Side-chain swaps in a nanobody against a PqqD family protein

Target, a PqqD family protein from unclassified Gemmatimonadota (possibly a single domain of it): MRLPTADPQVICCGVAGGAVLLSTEQEVYYGLNTVGAYVWEHLPPVCQTVEQLSAALSALHPDVPVESIRADIQELLDALGAHGLVHSPVGAPTCDDSVAPHSVS

Starting nanobody: EVQLVESGGGLVQPGGSLRLSCAASGRSFDFYDMGWFRQAPGKGRELVASISSDGGSTYYPDSVEGRFTISRDNAKRMVYLQMNSLRAEDTAVYYCAAAGLLYPIGEWHYWGQGTQVTVSS

Folding the sequences together gives this model.
């Protein structure tokens, strides 16, 4: 399960206990707590998959079942996507730079 | 997916103390920042204490700093508010709240039902 990438027009400002995201297009603020900020900071290229990120958080929270961690991460990623703060991972057929299909059409 | 239940409210004389408790259920309690809010009749909700998910950071507004102390016990899934040197203006319904991993600024996602604190002689 690949992680989405952060929207480049979103400004992230670290604060005590988390972060604030500002969508410069919408002029809307979003709060991230400590764990939310950790997820944001570990989006690609730092981590590539939800499994990698879940494992990293599980190491920091050994008393929390990994299935719960993954569910919370997925819920956060879904919310970030719904607000336009992240974009779907590159998994579409157009991600290979060595292929130039536009020259045919 | 976090449920919160407050307890410990009641009637107390000025200068007295109360300890409020908040029991949390649901998944990944360790991931949520927790806070206590209060709301007097006819007024907005006011944050009176917050604590980070790992307990390492706390915040208090000037109105309660030095008198109120927030703490958490992640193993027991509990959040506490120790209120000392209570004043009549502390009379309010007190709410336990949890911030989701992502939230709009100024709003918290999960709220308890509230517990009444009344400070009067």
């Amino acid at each position: 399960m690949r992680l989405p990438t952060a929207d480049p027009q979103v400004i992230c400002c670290g604060v005590a206990g988390g972060a604030v995201l500002l969508s410069t297009e919408q002029e809307v603020y979003y709060g991230l707590n400590t764990v939310g900020a950790y997820v944001w900071e570990h989006l690609p290229p730092v981590c590539q998959t939800v499994e990698q990120l879940s494992a990293a958080l599980s190491a920091l929270h050994p008393d929390v079942p990994v299935e719960s961690i993954r569910a919370d991460i997925q819920e956060l990623l879904d919310a970030l996507g719904a607000h336009g703060l992240v974009h779907s991972p590159v998994g579409a057929p157009t991600c290979d730079d060595s292929v130039a299909p536009h020259s045919v059409s | 997916e976090v449920q919160l239940v407050e307890s410990g409210g009641g009637l107390v004389q000025p200068g007295g103390s109360l300890r409020l408790s908040c029991a949390a259920s649901g998944r990944s309690f360790d991931f949520y920042d927790m806070g206590w809010f209060r709301q007097a009749p006819g007024k907005g909700r006011e944050l009176v204490a917050s604590i980070s998910s790992d307990g390492g950071s706390t915040y208090y507004p000037d109105s309660v700093e030095g008198r109120f102390t927030i703490s958490r016990d992640n193993a027991k899934r509990m959040v506490y508010l120790q209120m000392n040197s209570l004043r009549a203006e502390d009379t309010a319904v007190y709410y336990c709240a949890a911030a989701g991993l992502l939230y709009p600024i100024g709003e918290w996602h999960y709220w308890g039902q509230g517990t009444q604190v009344t400070v009067s002689s």

The site comprised a target strand, Y29 to L32, the adjoining N33, and a helical surface with hydrophobic residues (V35, I69, L76, A79, L80) beside acidic D72 and E75. The binder's CDR3 lay along the strand, while its CDR1 reached toward H61, V64 and D72. Numbering is sequential along each chain and follows no antibody scheme.

All structures and binding effects here were computed, and only experiments could confirm them. Each trial was made from, and compared with, the best design up to that point, called the parent.

Trial 1. The swap D33T replaced a CDR1 aspartate that rested against target N33. The variant was inferior by the score. It yielded no reliable pose, so its contacts could not be read. Threonine lacks the charge and branches close to the backbone, and either difference may have mattered.

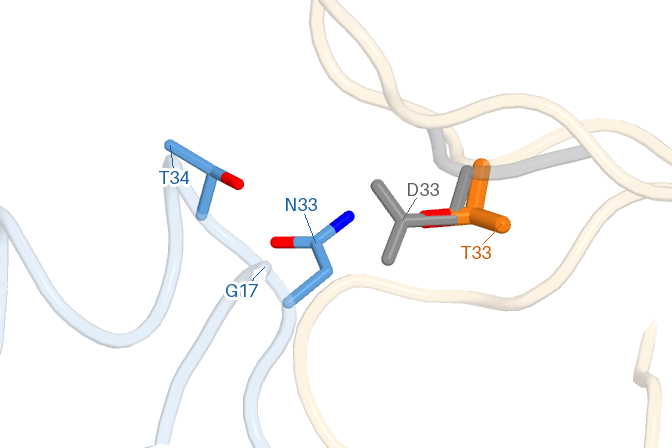
Binder D33T near target G17, N33 and T34, with the old side chain gray, the new one orange and target residues blue. Here and below, any dashes link polar atoms that lie close in one sampled model; a bond that most other predictions lack is treated as absent in the text.

Trial 2. F31R and L102R were made together. In CDR1, F31 had contacted target V35, H61, I69 and D72, with a backbone hydrogen bond to N33. In CDR3, L102 had sat among target Y30, L32, L76, A79 and L80. By the score, the pair was far inferior, and the model could not place the binder with confidence. Putting charges into two largely hydrophobic patches was probably costly, though the blame could not be divided.

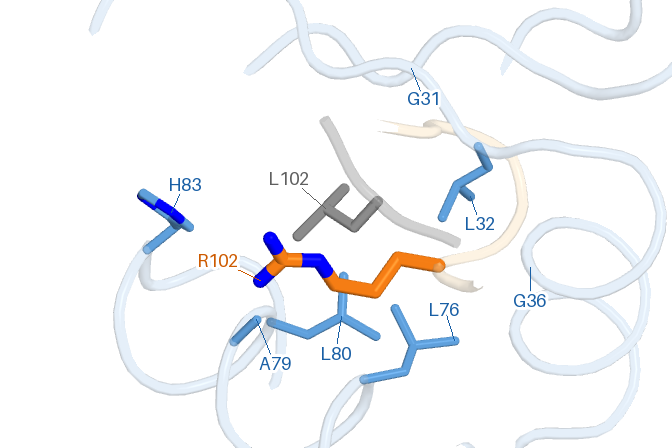
Binder L102R, laid onto the parent's pose, with target L32, L76, A79 and L80.

Trial 3. S53Y changed a CDR2 serine that grazed target T34 and V35, and I105P changed a CDR3 isoleucine lying against target Y29 and Y30. The score was essentially unchanged, and the parent stayed. Y53 leaned on T34 and V35, and P105 kept both tyrosine contacts. Binder F31 and L101 gained contacts, but S28 and Y32 lost their hydrogen bonds to target D72, so gains and losses may have cancelled.

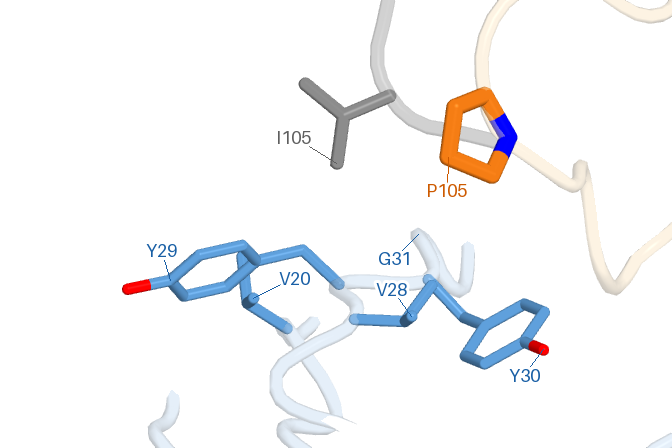
Binder I105P beside target Y29, Y30 and G31.

Trial 4. F31E, on its own, removed the ring that lay against target V35, H61, I69 and D72. This design scored as inferior to the parent and had no dependable pose. A carboxylate would probably suit neither the hydrophobic side chains there nor the like charge of D72.

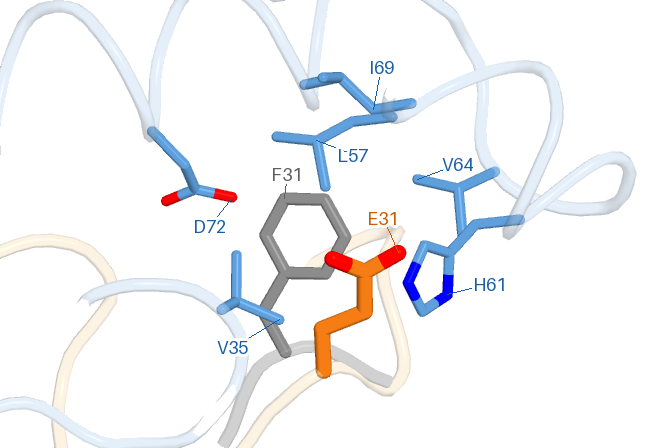
Binder F31E, laid onto the parent's pose, with target V35, H61, I69 and D72.

Trial 5. F31W put a larger aromatic ring at the same position, facing target V35, H61 and I69. The result was inferior by the score, again with an uncertain pose. Aromatic character was evidently not enough, which suggested a pocket that fitted phenylalanine closely.

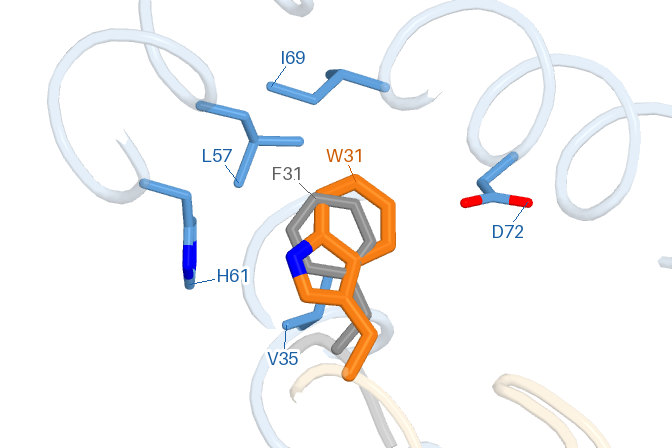
Binder F31W among target V35, L57, H61, I69 and D72.

Trial 6. F31P and L102Y replaced the binder's ring near target V35 and I69 and its leucine near target L32, L76 and L80. The score ranked the variant inferior, and no trustworthy pose emerged. Proline would fill less space and constrain CDR1, while tyrosine would bring a hydroxyl into a nonpolar patch. Either could have been responsible.

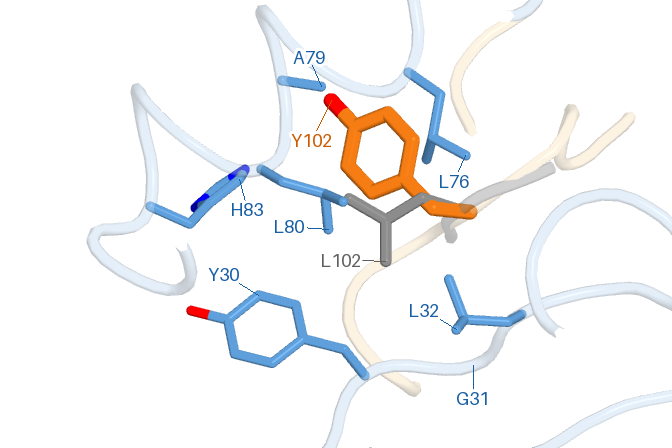
Binder L102Y near target Y30, L32, L76, L80 and H83.

Trial 7. Y103F removed the hydroxyl from a CDR3 tyrosine that covered target G31 and L32 and shared a backbone hydrogen bond with G31. The two designs were about level by the score, and the tyrosine was retained. F103 kept those interactions and also touched target N33. The hydroxyl appeared to contribute little.

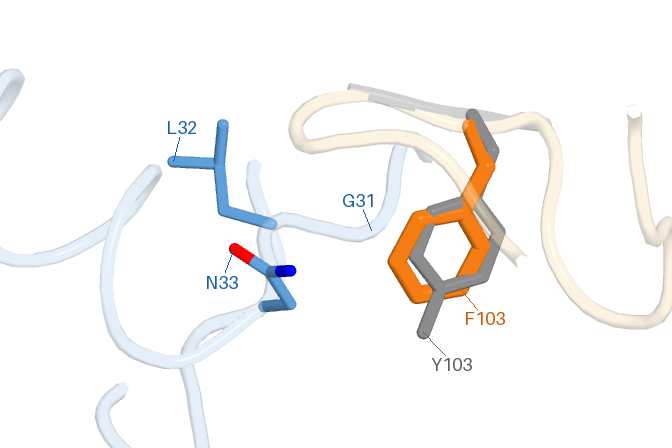
Binder Y103F over target G31, L32 and N33.

Trial 8. G100K was combined with I105P in CDR3. The glycine had only brushed target N33, and the isoleucine had contacted target Y29 and Y30. The pair was superior by the score and became the parent. K100 still only brushed N33, P105 touched Y29 alone, and binder L102 lost contact with target L76, so the contacts did not explain the gain. Both swaps may have stiffened the loop, or the positive charge may have suited the acidic helix. Since I105P had been part of a neutral pair in trial 3, lysine was a plausible but unproven contributor.

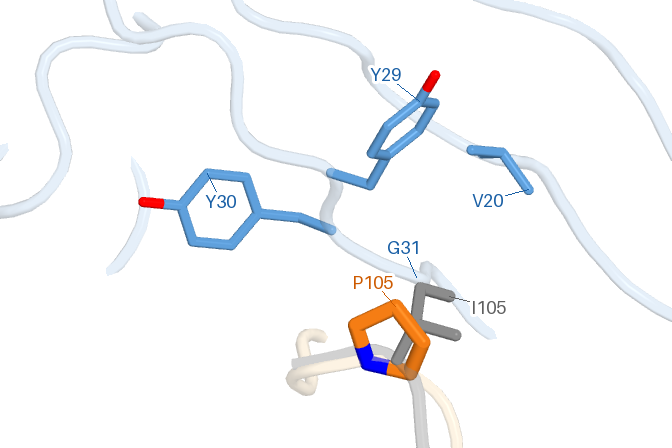
Binder I105P with target V20, Y29, Y30 and G31.

Trial 9. L101Y and Y110R both altered CDR3. L101 had rested on target V35 and L76, its backbone hydrogen-bonded to that of N33, while Y110 had skimmed target E75. The variant proved far inferior by the score and could not be posed reliably. Tyrosine may have been too bulky for the leucine's place, although the arginine could also have disturbed the loop.

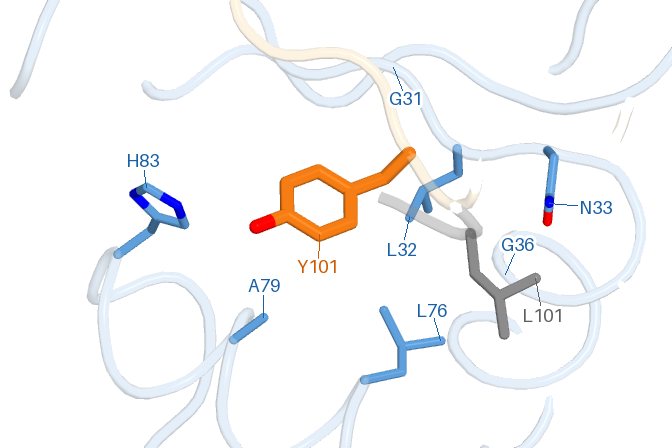
Binder L101Y near target L32, N33, G36 and L76.

Trial 10. F31I and L101M changed two hydrophobic residues. In this parent F31 touched target V35, L57, H61, I69 and D72, and L101 touched target V35 and L76. By the score, the design was inferior. I31 kept its backbone bond to N33 but lost L57, H61 and I69, whereas M101 added target N33, G36 and D72. Binder S28 and Y32 lost hydrogen bonds to target S68 and D72, respectively. The underfilled pocket at binder position 31 was a likely cause, though it was not isolated.

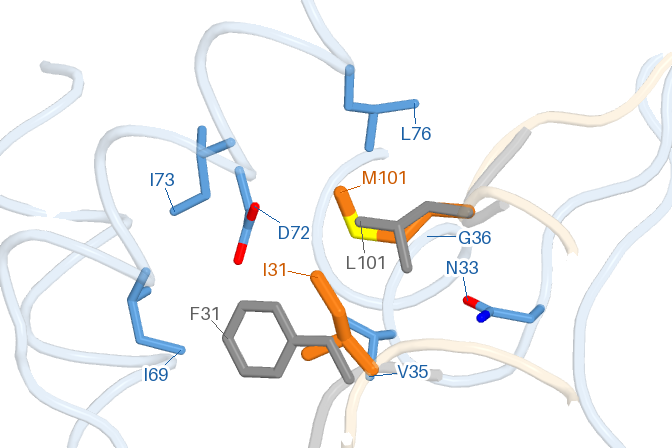
Binder L101M and F31I with target N33, V35, I69, D72 and L76.

Trial 11. L101Q replaced the leucine on target V35 and L76, and Y110F replaced the tyrosine at the fringe of target E75. Together they gave an inferior score. Q101 held the leucine's contacts and backbone bond, while F110 made no lasting contact. Binder P104 gained target Y30, and binder S28 lost its bond to target S68. A polar amide between two hydrophobic side chains may have been unfavorable even with the contacts preserved.

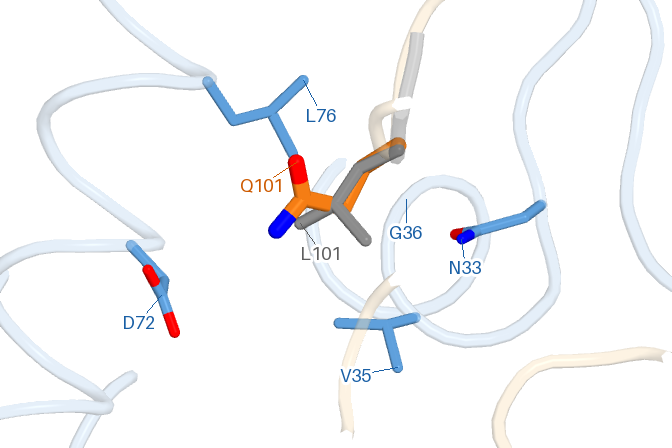
Binder L101Q near target N33, V35, G36 and L76.

Trial 12. P104R replaced a CDR3 proline that had no consistent contact with the target. This variant was far superior by the score and took over as the parent. R104 lay against target Y30 and hydrogen-bonded to the backbone of Y29. Binder L101 added contacts with target N33 and G36, although binder S28 and Y32 lost their bonds to target S68 and D72. Arginine's long, flat-ended side chain suits an aromatic neighbor, and removing proline may also have let the loop settle along the strand.

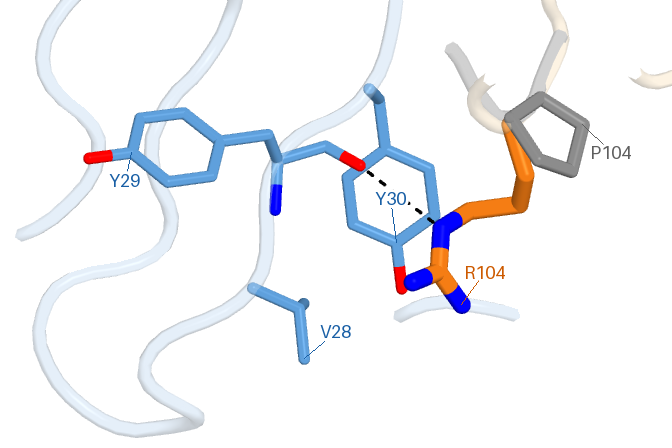
Binder P104R beside target V28, Y29 and Y30.

Trial 13. D33E and S53N lengthened two binder side chains that made only glancing contact, with target N33 and V35 respectively. The outcome was inferior by the score. N53 formed a hydrogen bond to target T34, E33 remained marginal, and binder Y103 lost contact with target N33. Taken with trial 1, this hinted that aspartate's exact shape mattered, but the asparagine could not be excluded.

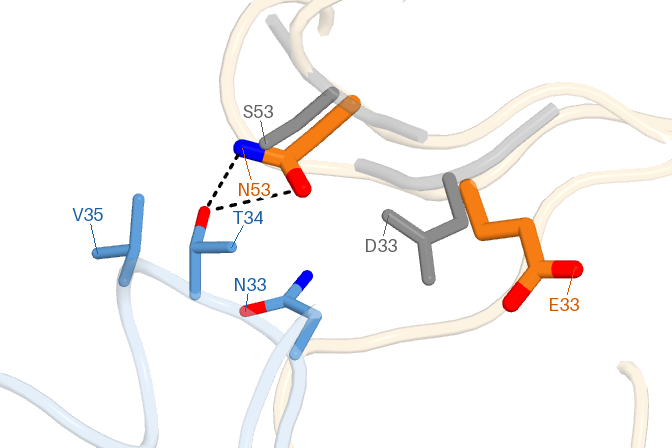
Binder S53N and D33E near target N33, T34 and V35.

Trial 14. D30E and Y103P were introduced together. In CDR1, D30 had touched target V64, while Y103 had covered target G31, L32 and N33. The score placed the pair far below the parent, as much inferior. E30 gained a hydrogen bond to target H61. P103 kept the backbone bond to G31 but none of the packing, and neighboring L101 lost its backbone bond to target N33 along with contacts to N33 and G36. Proline probably loosened CDR3's hold on the strand.

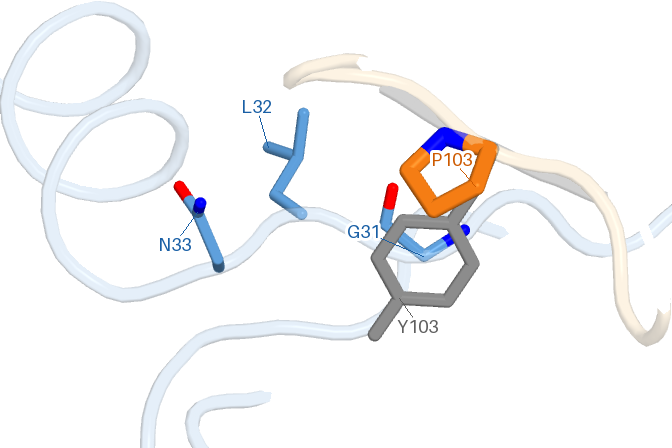
Binder Y103P with target G31, L32 and N33.

Trial 15. S57T changed a CDR2 serine with no regular target contact, and L102F enlarged the leucine lying against target Y30, L32, A79 and L80. Superior by the score, this design became the parent. T57 touched target G17. F102 kept the leucine's partners and extended to target L76, H83 and L85, while binder R104 lost its bond to target Y29. Fuller occupation of the hydrophobic pocket was the likelier explanation, although threonine's share was unknown.

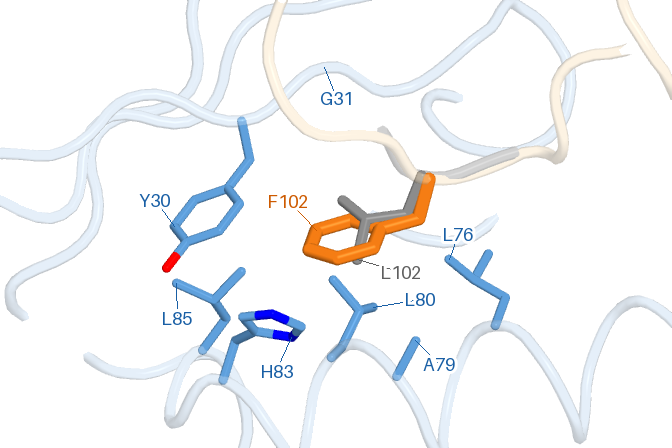
Binder L102F among target Y30, L76, A79, L80, H83 and L85.

Trial 16. S28N replaced a CDR1 serine hydrogen-bonded to target D72, and S53G trimmed the serine that grazed target V35. The variant came out inferior by the score. N28 kept the D72 bond and added one to the backbone of target S68, binder R27 gained packing against D72, and G53 made no stable contact. These mostly richer contacts did not account for the decline. Glycine may have made CDR2 too flexible.

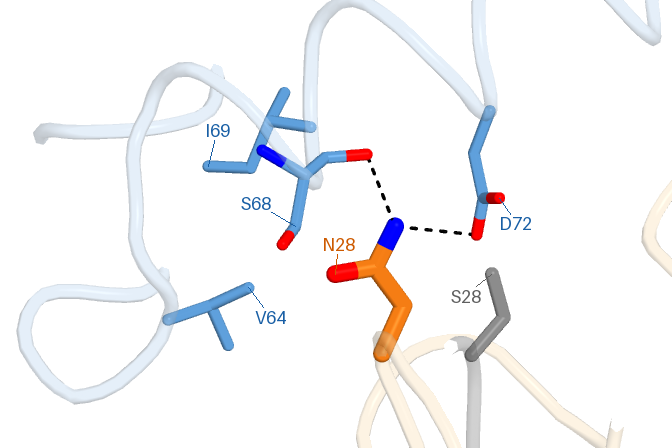
Binder S28N near target V64, S68, I69 and D72.

Trial 17. Y103I alone exchanged the ring over target G31, L32 and N33 for a branched aliphatic side chain. It was far inferior by the score. I103 kept its backbone bond and contact with G31 but lost L32 and N33, and a restored bond from binder Y32 to target D72 did not compensate. Because phenylalanine had been tolerated, the site seemed to need a flat ring, which can lie close over a glycine.

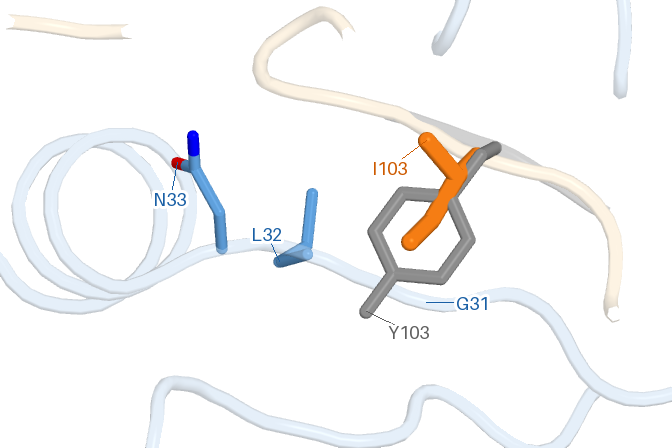
Binder Y103I over target G31, L32 and N33.

Trial 18. D33G removed the side chain resting on target N33, and F102M replaced the ring in the pocket running from target Y30 to H83 and L85. The score judged this design far inferior. G33 scarcely reached N33, and M102 kept all the ring's partners except L85. Hydrogen bonds returned from binder Y32 to target D72 and from binder R104 to target Y29. Losing the aspartate, filling the pocket less snugly, or both could have caused the drop.

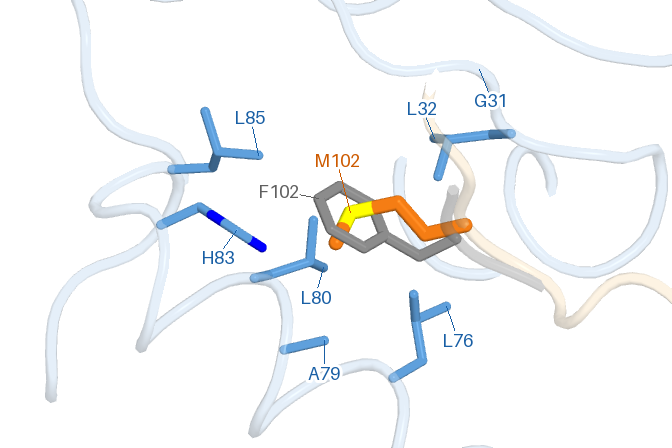
Binder F102M among target L32, L76, L80, H83 and L85.

Trial 19. D33Q and R104I replaced the binder residues lying against target N33 and Y30, respectively. By the score, the result was far inferior to the parent. Q33 made only faint contact with N33, while I104 still touched Y30. Touching that ring may not have been sufficient without arginine's charge or reach, but the loss of aspartate confounded the comparison.

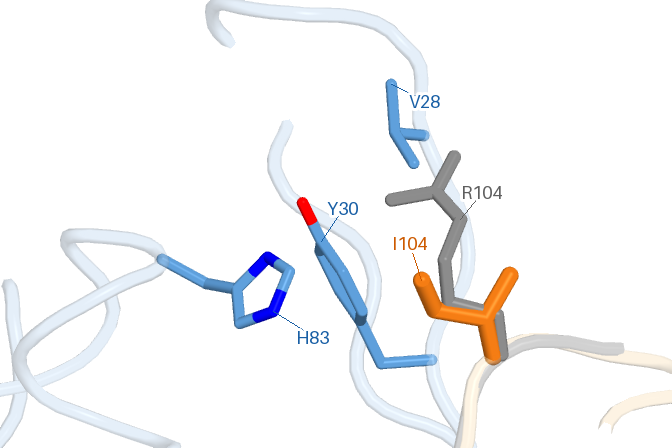
Binder R104I near target V28, Y30 and H83.

The best design came from trial 15. It carried S57T, G100K, L102F, P104R and I105P, was far superior to the start by the score, and had a confidently predicted interface.

Final nanobody: EVQLVESGGGLVQPGGSLRLSCAASGRSFDFYDMGWFRQAPGKGRELVASISSDGGTTYYPDSVEGRFTISRDNAKRMVYLQMNSLRAEDTAVYYCAAAKLFYRPGEWHYWGQGTQVTVSS

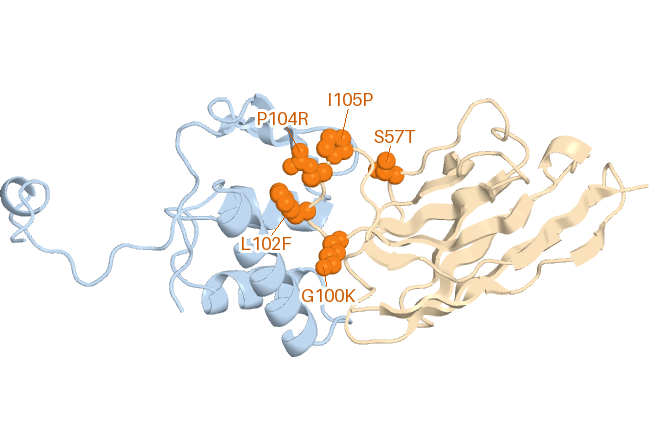
The whole final complex, with the target pale blue, the binder pale orange and side chains that differ from the start shown as orange spheres.

The predictions favored a binder whose CDR3 follows the target strand, with backbone hydrogen bonds from L101 to target N33 and from Y103 to target G31. They favored leucine at binder position 101, against target V35 and L76, and phenylalanine at 102, in the pocket lined by target Y30, L32, L76, A79, L80, H83 and L85, although neither position was varied alone. Single swaps supported tyrosine or phenylalanine at 103 and arginine at 104, beside target Y30.

In CDR1, the predictions favored phenylalanine at 31, against target V35, H61, V64 and I69, and aspartate at 33, since every variant replacing either was inferior. The acidic helix was met by positive and polar groups. In the final model, binder R27 formed salt bridges with target D72 and E75, K100 formed one with E75, and S28 hydrogen-bonded to D72.

The predictions argued against charged or polar groups in the hydrophobic pockets, a larger or smaller residue at binder position 31, and loss of the ring at 103. Extra hydrogen bonds at the rim did not rescue variants that gave up these features.